Designing a minibinder for an exposed strand of a bacterial thioesterase

An exposed beta strand poses an awkward chemical problem. Its backbone offers hydrogen bonds to a partner that lines up precisely, but its side chains mix charged, polar and greasy groups that all need suitable neighbours once water is displaced. The site here was such a strand on a thioesterase from Gammaproteobacteria, and the binder was a 91-residue miniprotein. Every structure and binding outcome described here was computed, and none was measured.

Target sequence: MAANDRDFPVSLKIPVAWGDMDALQHVNNVVYFRYFETIRIEYFQRIGLMTLLASEQVMPVVAETSARYRRSVIFPDTLLVEAKVSEVGECGFSMSYQVTSLQQGEVTTQGSARVVMLDKSTGKKKALTAELKRQIVQLEHLPTES

Starting binder: GLEEFGDRLIEIFREAFEERGIPASIRKYPDPEGDRVTVNVMFEAYDPEEGPDVLYEVNRSFSDGNYSEDLFEAQVELMEERLDALDEARQ

A model of the two together, with the target as the first chain:
Amino acid sequence: MAANDRDFPVSLKIPVAWGDMDALQHVNNVVYFRYFETIRIEYFQRIGLMTLLASEQVMPVVAETSARYRRSVIFPDTLLVEAKVSEVGECGFSMSYQVTSLQQGEVTTQGSARVVMLDKSTGKKKALTAELKRQIVQLEHLPTES
Amino acid sequence: GLEEFGDRLIEIFREAFEERGIPASIRKYPDPEGDRVTVNVMFEAYDPEEGPDVLYEVNRSFSDGNYSEDLFEAQVELMEERLDALDEARQ
Repeated sequence: MAANDRDFPVSLKIPVAWGDMDALQHVNNVVYFRYFETIRIEYFQRIGLMTLLASEQVMPVVAETSARYRRSVIFPDTLLVEAKVSEVGECGFSMSYQVTSLQQGEVTTQGSARVVMLDKSTGKKKALTAELKRQIVQLEHLPTES
Repeated sequence: GLEEFGDRLIEIFREAFEERGIPASIRKYPDPEGDRVTVNVMFEAYDPEEGPDVLYEVNRSFSDGNYSEDLFEAQVELMEERLDALDEARQ
């Protein structure tokens, strides 16, 4: 099954706050990137990366984030925010995000991030550990080699 | 420093968008805490599912502790790959 067709293993429901809206009375674009950050941290917790930050001299850097805005979101609403890893490389991984408006019943926003692992002391790219790769594979329900 | 890193990235991105004929808004700003810089790019492009004029927003953020030449190169490559893919989808 292609990575683009897989379900999202991590999700959160986030109520839209009145203060999230901009002068045009739609959720401000910057707020979507905060939603992405929130679920990215949830994902990191699920794969044990937050623990590794303390013990492995590694620093995940978000090299890029992006959003594609399909529909505006207006208060009141509750958003289903979902995250998955779409690609695992040697020194990093790509994530896909999806935001669904429960009020509209439609996907309104799609996002992405590229996470690169750096060695804390040198700033150079660092290979993902086998354990981290295994945790991603398990969370994504991908076949494993055991 | 951060300002110079951001300026280099903006220069490369402007060239990439101009080369492909895609109008873009490219801005640099510090975040509210003042300890990092964000390069923000907004543009409209063809989307295979939604058609023409879909709004895209791409952000690159850096702080003193987390930028390097390797990161710079990766960010340039990612943007060029994105733009090439968007050009391919339009055709």

In the starting model, the binder's third strand paired with the backbone of target Thr65, Ala67 and Tyr69. At one end, acidic binder residues faced target Arg68 and Arg70. Toward the other, binder arginines met target Glu64, while a loop and the second helix covered target Met59, Val61 and Ala63. Each step mutated the baseline, meaning the best design up to that point. Residues below belong to the binder unless marked as the target's.

The first step was Glu50Leu, in a loop where the glutamate lay against target Arg70 and formed a salt bridge with it. Binding was predicted to stay about the same, and the mutation was not kept. Leucine still rested on that arginine, while Glu49 switched its salt bridge from target Arg70 to Arg68. The charge at position 50 seemed dispensable, perhaps because other acids were nearby.

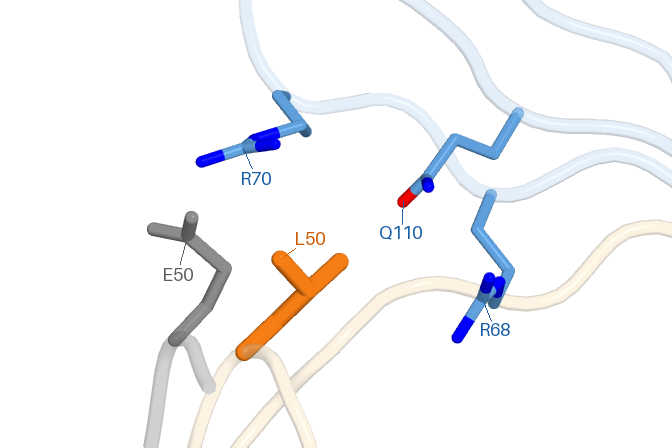
Glu50Leu beside target Arg68, Arg70 and Gln110, with the old side chain gray, the new one orange and target residues blue. Only one of the repeated predictions is pictured each time, with dashes for its possible hydrogen bonds; only those that persist from model to model count as bonds in the text.

Next came Glu50Leu + Tyr56Glu + Glu57Val + Asp70Met. Besides the same loop glutamate, this replaced Tyr56, which leaned on target Arg68, and its strand neighbour Glu57, which touched target Phe33 and hydrogen-bonded to target Tyr69. Asp70, in the second helix, had touched target Lys125. The combination was predicted to impair binding severely and was dropped. No reliable bound arrangement emerged, so contacts could not explain the loss.

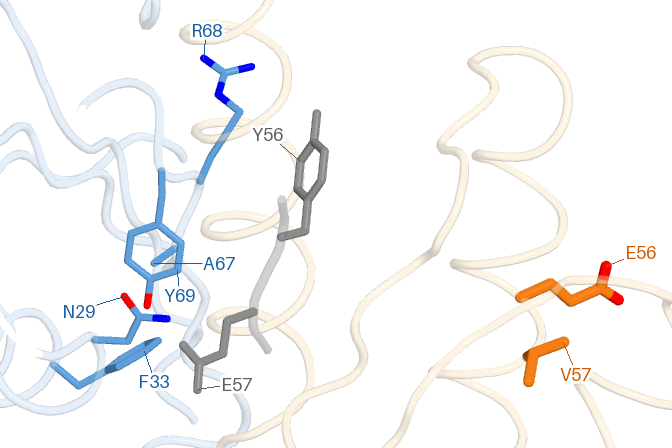
Glu57Val and Tyr56Glu, laid onto the earlier pose, near target Phe33, Arg68 and Tyr69.

Val54Lys + Tyr56Gln + Leu71Met + Gln75Trp changed both strand and helix. Val54 and Tyr56 had flanked target Arg68, Leu71 had covered target Val61 and Ala63, and Gln75 had hydrogen-bonded to that alanine's backbone. This step was predicted to impair binding, and it left the binder's placement uncertain. A lysine beside an arginine or a bulky tryptophan against the backbone could have been responsible, but neither was tried alone.

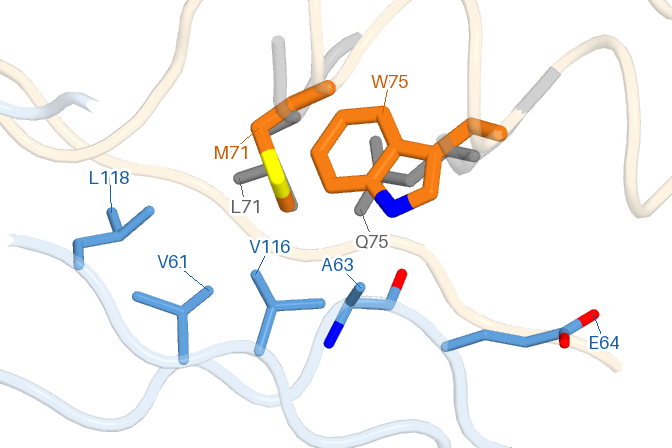
Leu71Met and Gln75Trp near target Val61, Ala63 and Glu64.

Asp47Trp + Glu57Val + Val58Pro + Arg60Met removed the charges that paired Asp47, on the second strand, with target Arg68 and Arg60 with target Glu64. It also altered Glu57, beside target Phe33 and Tyr69, and Val58, against target Glu64 and Ser66. The prediction was impaired binding, with no dependable model of the complex. Lost charge pairing and a proline within the pairing strand were both plausible causes.

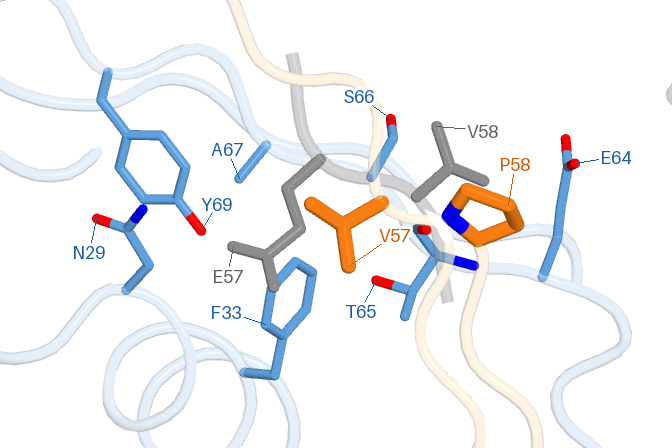
Glu57Val and Val58Pro alongside target Phe33, Glu64, Ser66 and Tyr69.

In Asp47Val + Asn66Phe + Gln75Glu + Leu78Phe, the partners of target Arg68 and the target Ala63 backbone changed again. So did loop residue Asn66, which lay on target Met59 and Val61, and helix residue Leu78, which lay on target Arg114. Together the mutations were predicted to impair binding. The docking was too uncertain to single out any of them.

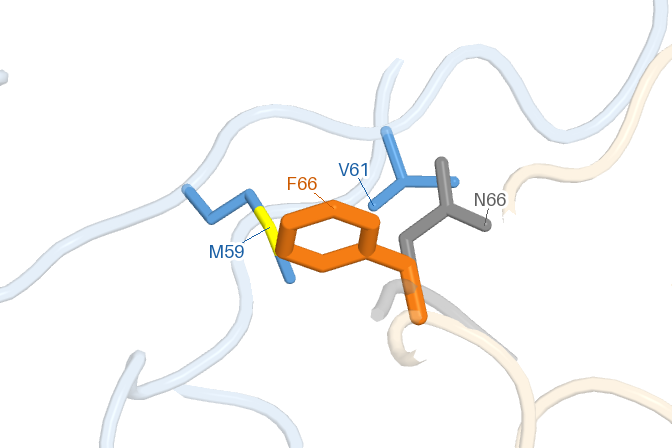
Asn66Phe, superimposed on the earlier pose, with target Met59 and Val61.

Leu78Phe was then made alone, replacing the leucine against target Arg114. It was predicted to impair binding, and no trustworthy pose was found. A rigid aromatic ring may have been too large for the space between the helix and the target's sheet. This mutation could therefore have contributed to the preceding result.

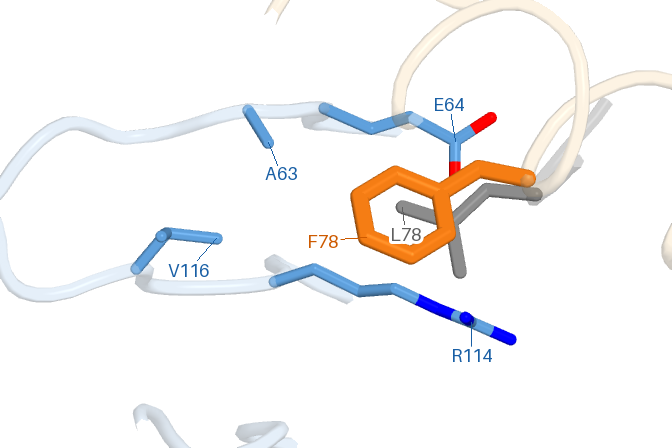
Leu78Phe among target Ala63, Glu64, Arg114 and Val116.

Val58Leu lengthened the strand residue that sat against target Glu64 and Ser66. Conservative as it looked, it was predicted to impair binding, and the complex became ill-defined. Valine branches close to the backbone and favors strand geometry, so leucine may have both loosened the strand and crowded its neighbours.

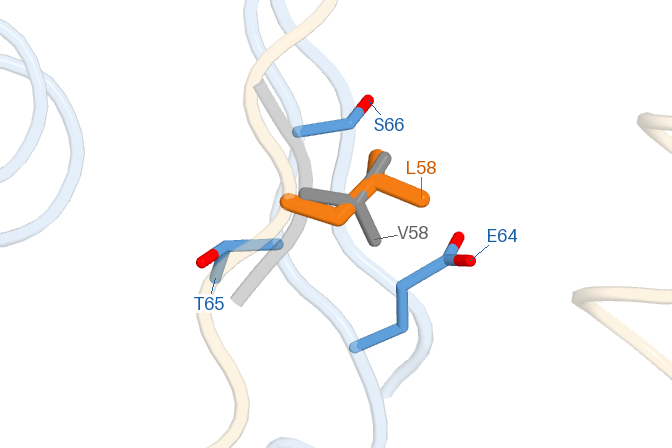
Val58Leu, placed on the earlier pose, opposite target Glu64, Thr65 and Ser66.

Asn66Gln added a methylene to the loop side chain touching target Met59 and Val61. Predicted binding was essentially unchanged, and the starting design remained the baseline. Glutamine kept only the methionine contact, while Asp70 came away from target Lys125 and Leu71 from target Ala63. The extra reach apparently offered nothing useful.

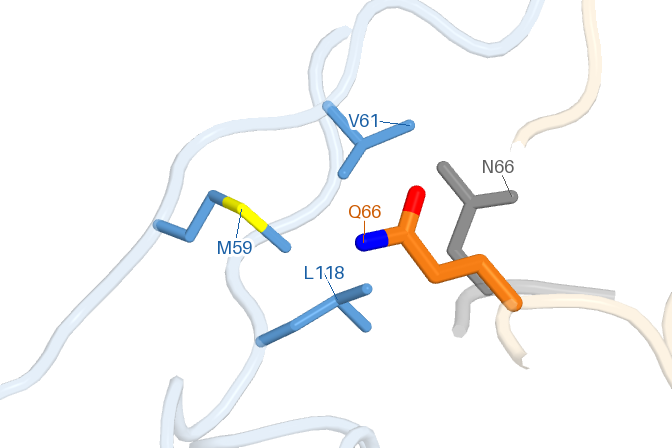
Asn66Gln near target Met59, Val61 and Leu118, with the old binder laid onto the new pose.

Glu57Met + Asn59Asp + Gln75Val + Leu78Trp followed. On the strand, Glu57 and Asn59 had paired with the backbone of target Ala67 and Thr65, respectively. On the helix, Gln75 had met target Ala63 and Leu78 target Arg114. The set was predicted to impair binding greatly and gave no credible pose. Tryptophan may have crowded position 78, as suspected for phenylalanine, though the other mutations could have contributed.

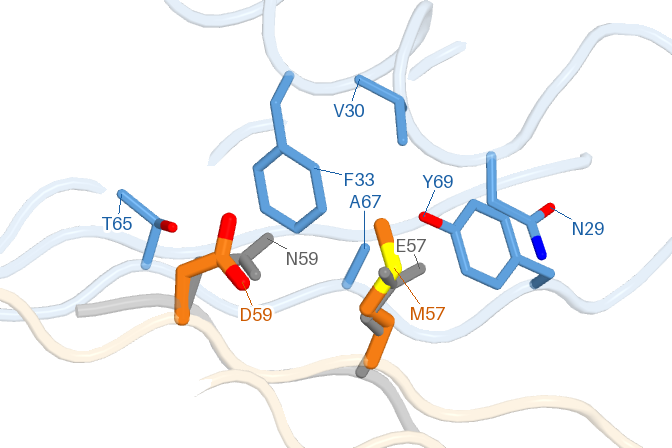
Glu57Met and Asn59Asp with target Phe33, Thr65, Ala67 and Tyr69.

Glu50Ile + Glu57Val + Asp70Met + Gln75Ala put nonpolar side chains in place of those meeting target Arg70, Tyr69, Lys125 and Ala63, respectively. Little change in binding was predicted, so the baseline stayed. Ile50 still touched target Arg70, Met70 only grazed target Lys125, and Ala75 made no lasting contact. Val57 preserved the backbone bond to target Ala67 and the packing against target Phe33 and Tyr69, suggesting that these mattered more than the glutamate's side-chain hydrogen bond.

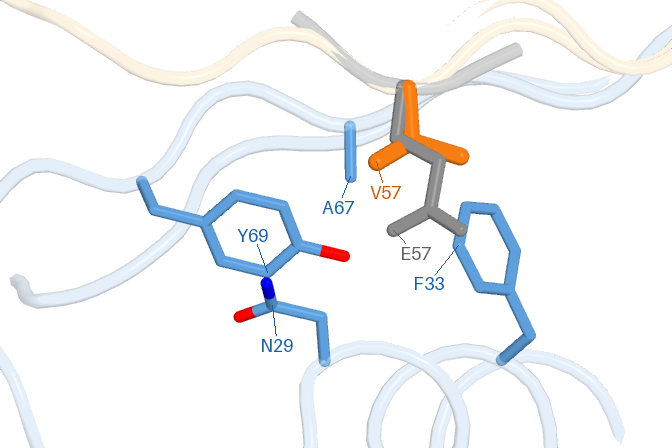
Glu57Val beside target Asn29, Phe33, Ala67 and Tyr69.

In Val54Asp + Arg60Lys + Ser61Trp + Arg82Gln, the valine had touched target Arg68 and the serine had just brushed target Val62. Both arginines had paired with target Glu64, and Arg82, from the helix, also bonded to target Ser66. Binding was predicted to remain much the same, and the set was not adopted. Asp54 formed a salt bridge with target Arg68, and Lys60 kept the one with target Glu64. Trp61 spread over target Val62, Glu64 and Thr65 and paired with the target Ala63 backbone. However, Gln82 lost steady contact and other contacts slipped, so gains and losses may have cancelled.

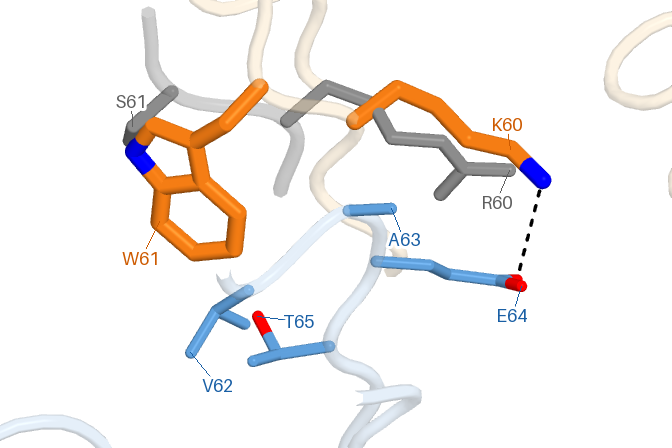
Ser61Trp and Arg60Lys along target Val62, Ala63, Glu64 and Thr65.

Tyr56Pro replaced the strand tyrosine resting on target Arg68. The mutation was predicted to impair binding, with no well-defined complex. Proline lacks a backbone NH and restricts the chain's geometry, so it probably distorted the strand between Leu55 and Glu57, both of which paired with the target's backbone.

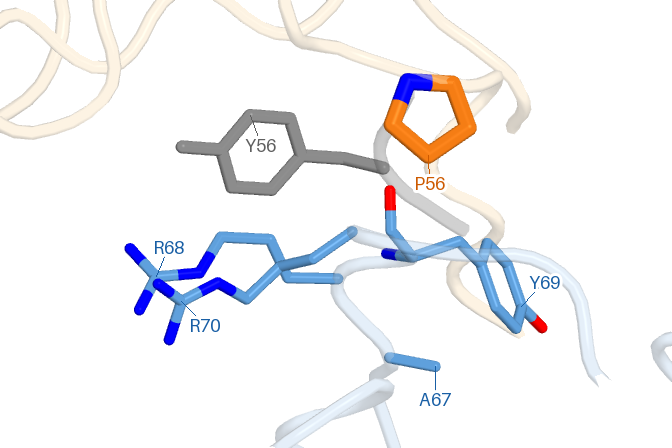
Tyr56Pro, overlaid on the earlier pose, opposite target Ala67, Arg68, Tyr69 and Arg70.

Glu50Gln neutralized the loop residue salt-bridged to target Arg70 while preserving its shape. This was predicted to leave binding about where it was, and it was not carried forward. Glutamine still lay against the arginine, although some helix contacts were lost elsewhere. As with leucine, the salt bridge appeared to matter little.

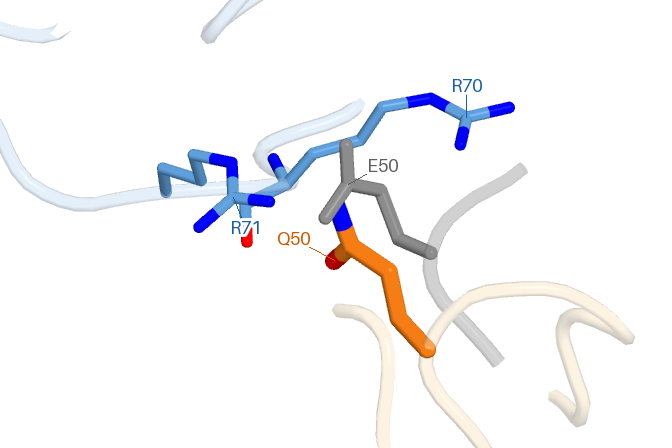
Glu50Gln near target Arg70 and Arg71, with the old binder laid onto the new pose.

Arg60Tyr exchanged the strand arginine that lay against target Glu64 and formed a salt bridge with it. It was predicted to improve binding greatly and became the new baseline. Tyrosine both packed against that glutamate and hydrogen-bonded to it. Nearby, Leu78 also reached target Glu64, Ser68 settled against target Gly123, and Asp70 bonded to the backbone of target Lys125. The ring may have provided a firmer surface than a flexible arginine while still satisfying the carboxylate, with Arg82 available to balance the charge.

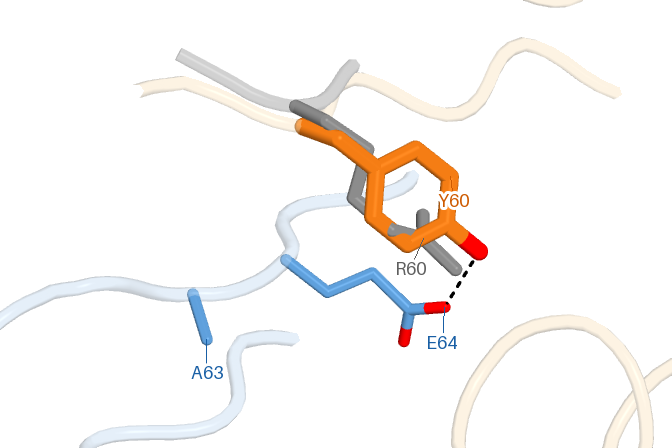
Arg60Tyr with target Ala63 and Glu64.

On that baseline came Pro52Arg + Tyr56Glu + Glu57Val + Asn66Thr. Pro52 had made no persistent contact, Tyr56 had leaned on target Arg68, Glu57 on target Phe33 and Tyr69, and Asn66 on target Met59 and Val61. The combination was predicted to improve binding, and all four mutations were carried forward. Arg52 bonded to the backbone of target Arg70, Glu56 formed a salt bridge with target Arg68, and Val57 and Thr66 kept their predecessors' packing. Asp47 took over from Glu49 and Glu50 as the charge partner of target Arg70.

Better charge matching and a strand-favoring valine were plausible reasons, but no mutation was isolated. Tyr56Glu and Glu57Val had also been part of the severe predicted loss in the second step, which shows how little a grouped result says about its members.

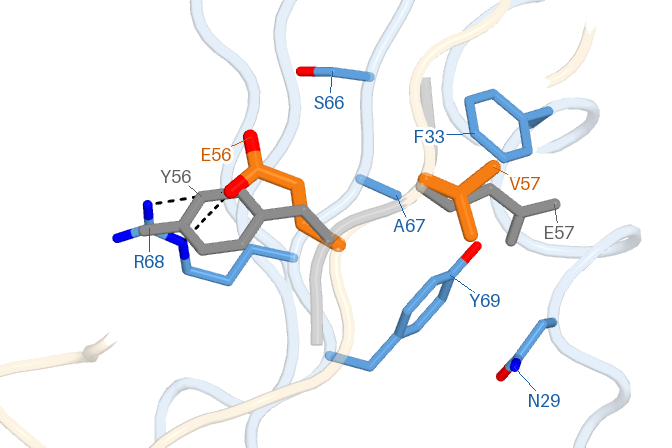
Glu57Val and Tyr56Glu facing target Phe33, Ala67, Arg68 and Tyr69.

Asp47Asn + Glu56Thr + Asp70Arg + Leu71Val altered both ends of the interface. Asp47 had paired with target Arg68 and Arg70, and Glu56 with target Arg68. Asp70 had touched target Lys124 and Lys125, and Leu71 target Val61 and Ala63. This step was predicted to impair binding sharply and was discarded. Asn47 and Thr56 only skimmed the target, while Arg70 and Val71 on the binder made no stable contact. Stripping acids from opposite a basic surface probably hurt, and the shorter side chain at position 71 may have added to the loss.

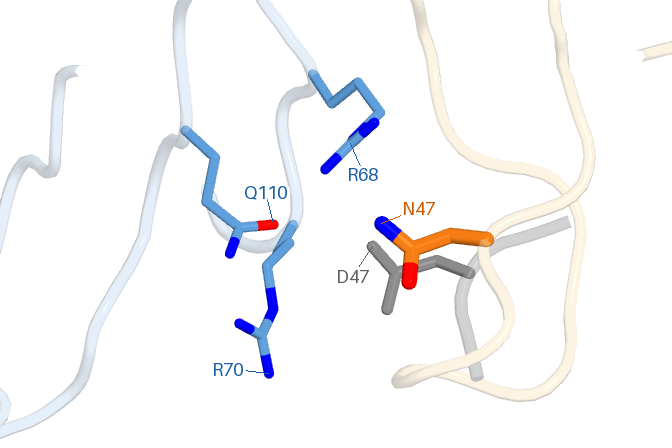
Asp47Asn near target Arg68, Arg70 and Gln110.

Val41Thr changed a second-strand residue that had no regular contact with the target. No appreciable change in binding was predicted, and valine was retained. Threonine also stayed clear of the target, which probably explained the indifference, although Arg82 picked up a hydrogen bond to target Ser112.

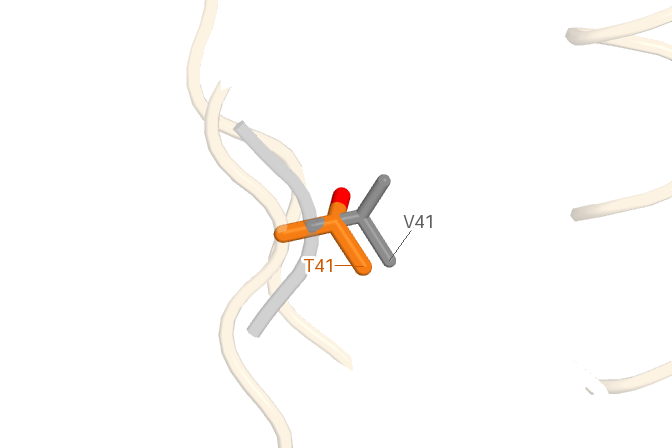
Val41Thr, with no target residue close enough to be drawn.

Asn59Gln + Tyr60Glu + Gln75Leu + Leu78Ile surrounded target Glu64, which Tyr60 and Leu78 had both touched. Leu78 had also met target Arg114, while Asn59 and Gln75 had bonded to the backbone of target Thr65 and Ala63. The mutations were predicted to impair binding heavily and were not kept. Gln59 preserved the backbone pairing, but Glu60 put a negative charge beside target Glu64, Leu75 and Ile78 hardly reached the target, and Ser68 left target Gly123. Charge repulsion was a likely contributor, along with looser helix packing.

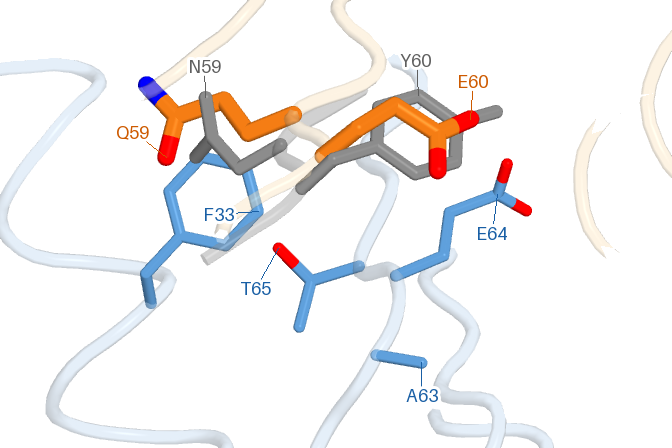
Asn59Gln and Tyr60Glu near target Phe33, Ala63, Glu64 and Thr65.

The best design overall carried Pro52Arg + Tyr56Glu + Glu57Val + Arg60Tyr + Asn66Thr. These mutations were predicted to improve binding greatly over the start, and the interface was modelled with confidence.

Final binder: GLEEFGDRLIEIFREAFEERGIPASIRKYPDPEGDRVTVNVMFEAYDPEEGRDVLEVVNYSFSDGTYSEDLFEAQVELMEERLDALDEARQ

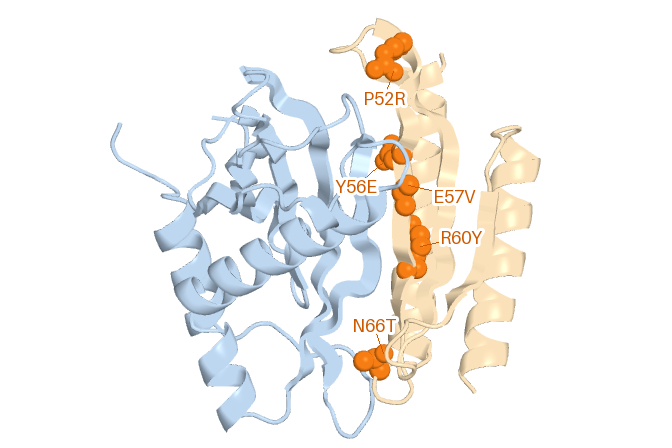
The whole final complex, with the target pale blue, the binder pale orange and side chains that differ from the start as orange spheres.

The predictions favored a regular binder strand, with positions 55, 57 and 59 paired to the backbone of target Tyr69, Ala67 and Thr65. Valine suited position 58 and was sufficient at 57, against the target's aromatic rings. The clearest preference was for tyrosine at 60, covering and hydrogen-bonding target Glu64, the only predicted gain traced to a single mutation. Grouped mutations pointed less firmly to acids at 47 and 56 facing the target's arginines, whereas the charge at 50 was optional. In the favored design, Thr66 and Leu71 covered the nonpolar patch around target Val61, and Leu78 and Arg82 completed the surroundings of target Glu64.

The predictions argued against proline in the middle of the pairing strand, leucine at 58 and large aromatic rings at 78. On the evidence of grouped mutations, they also disfavored an acid at 60 and removing several of the acids that faced the target's arginines and lysines in a set that included Asp47.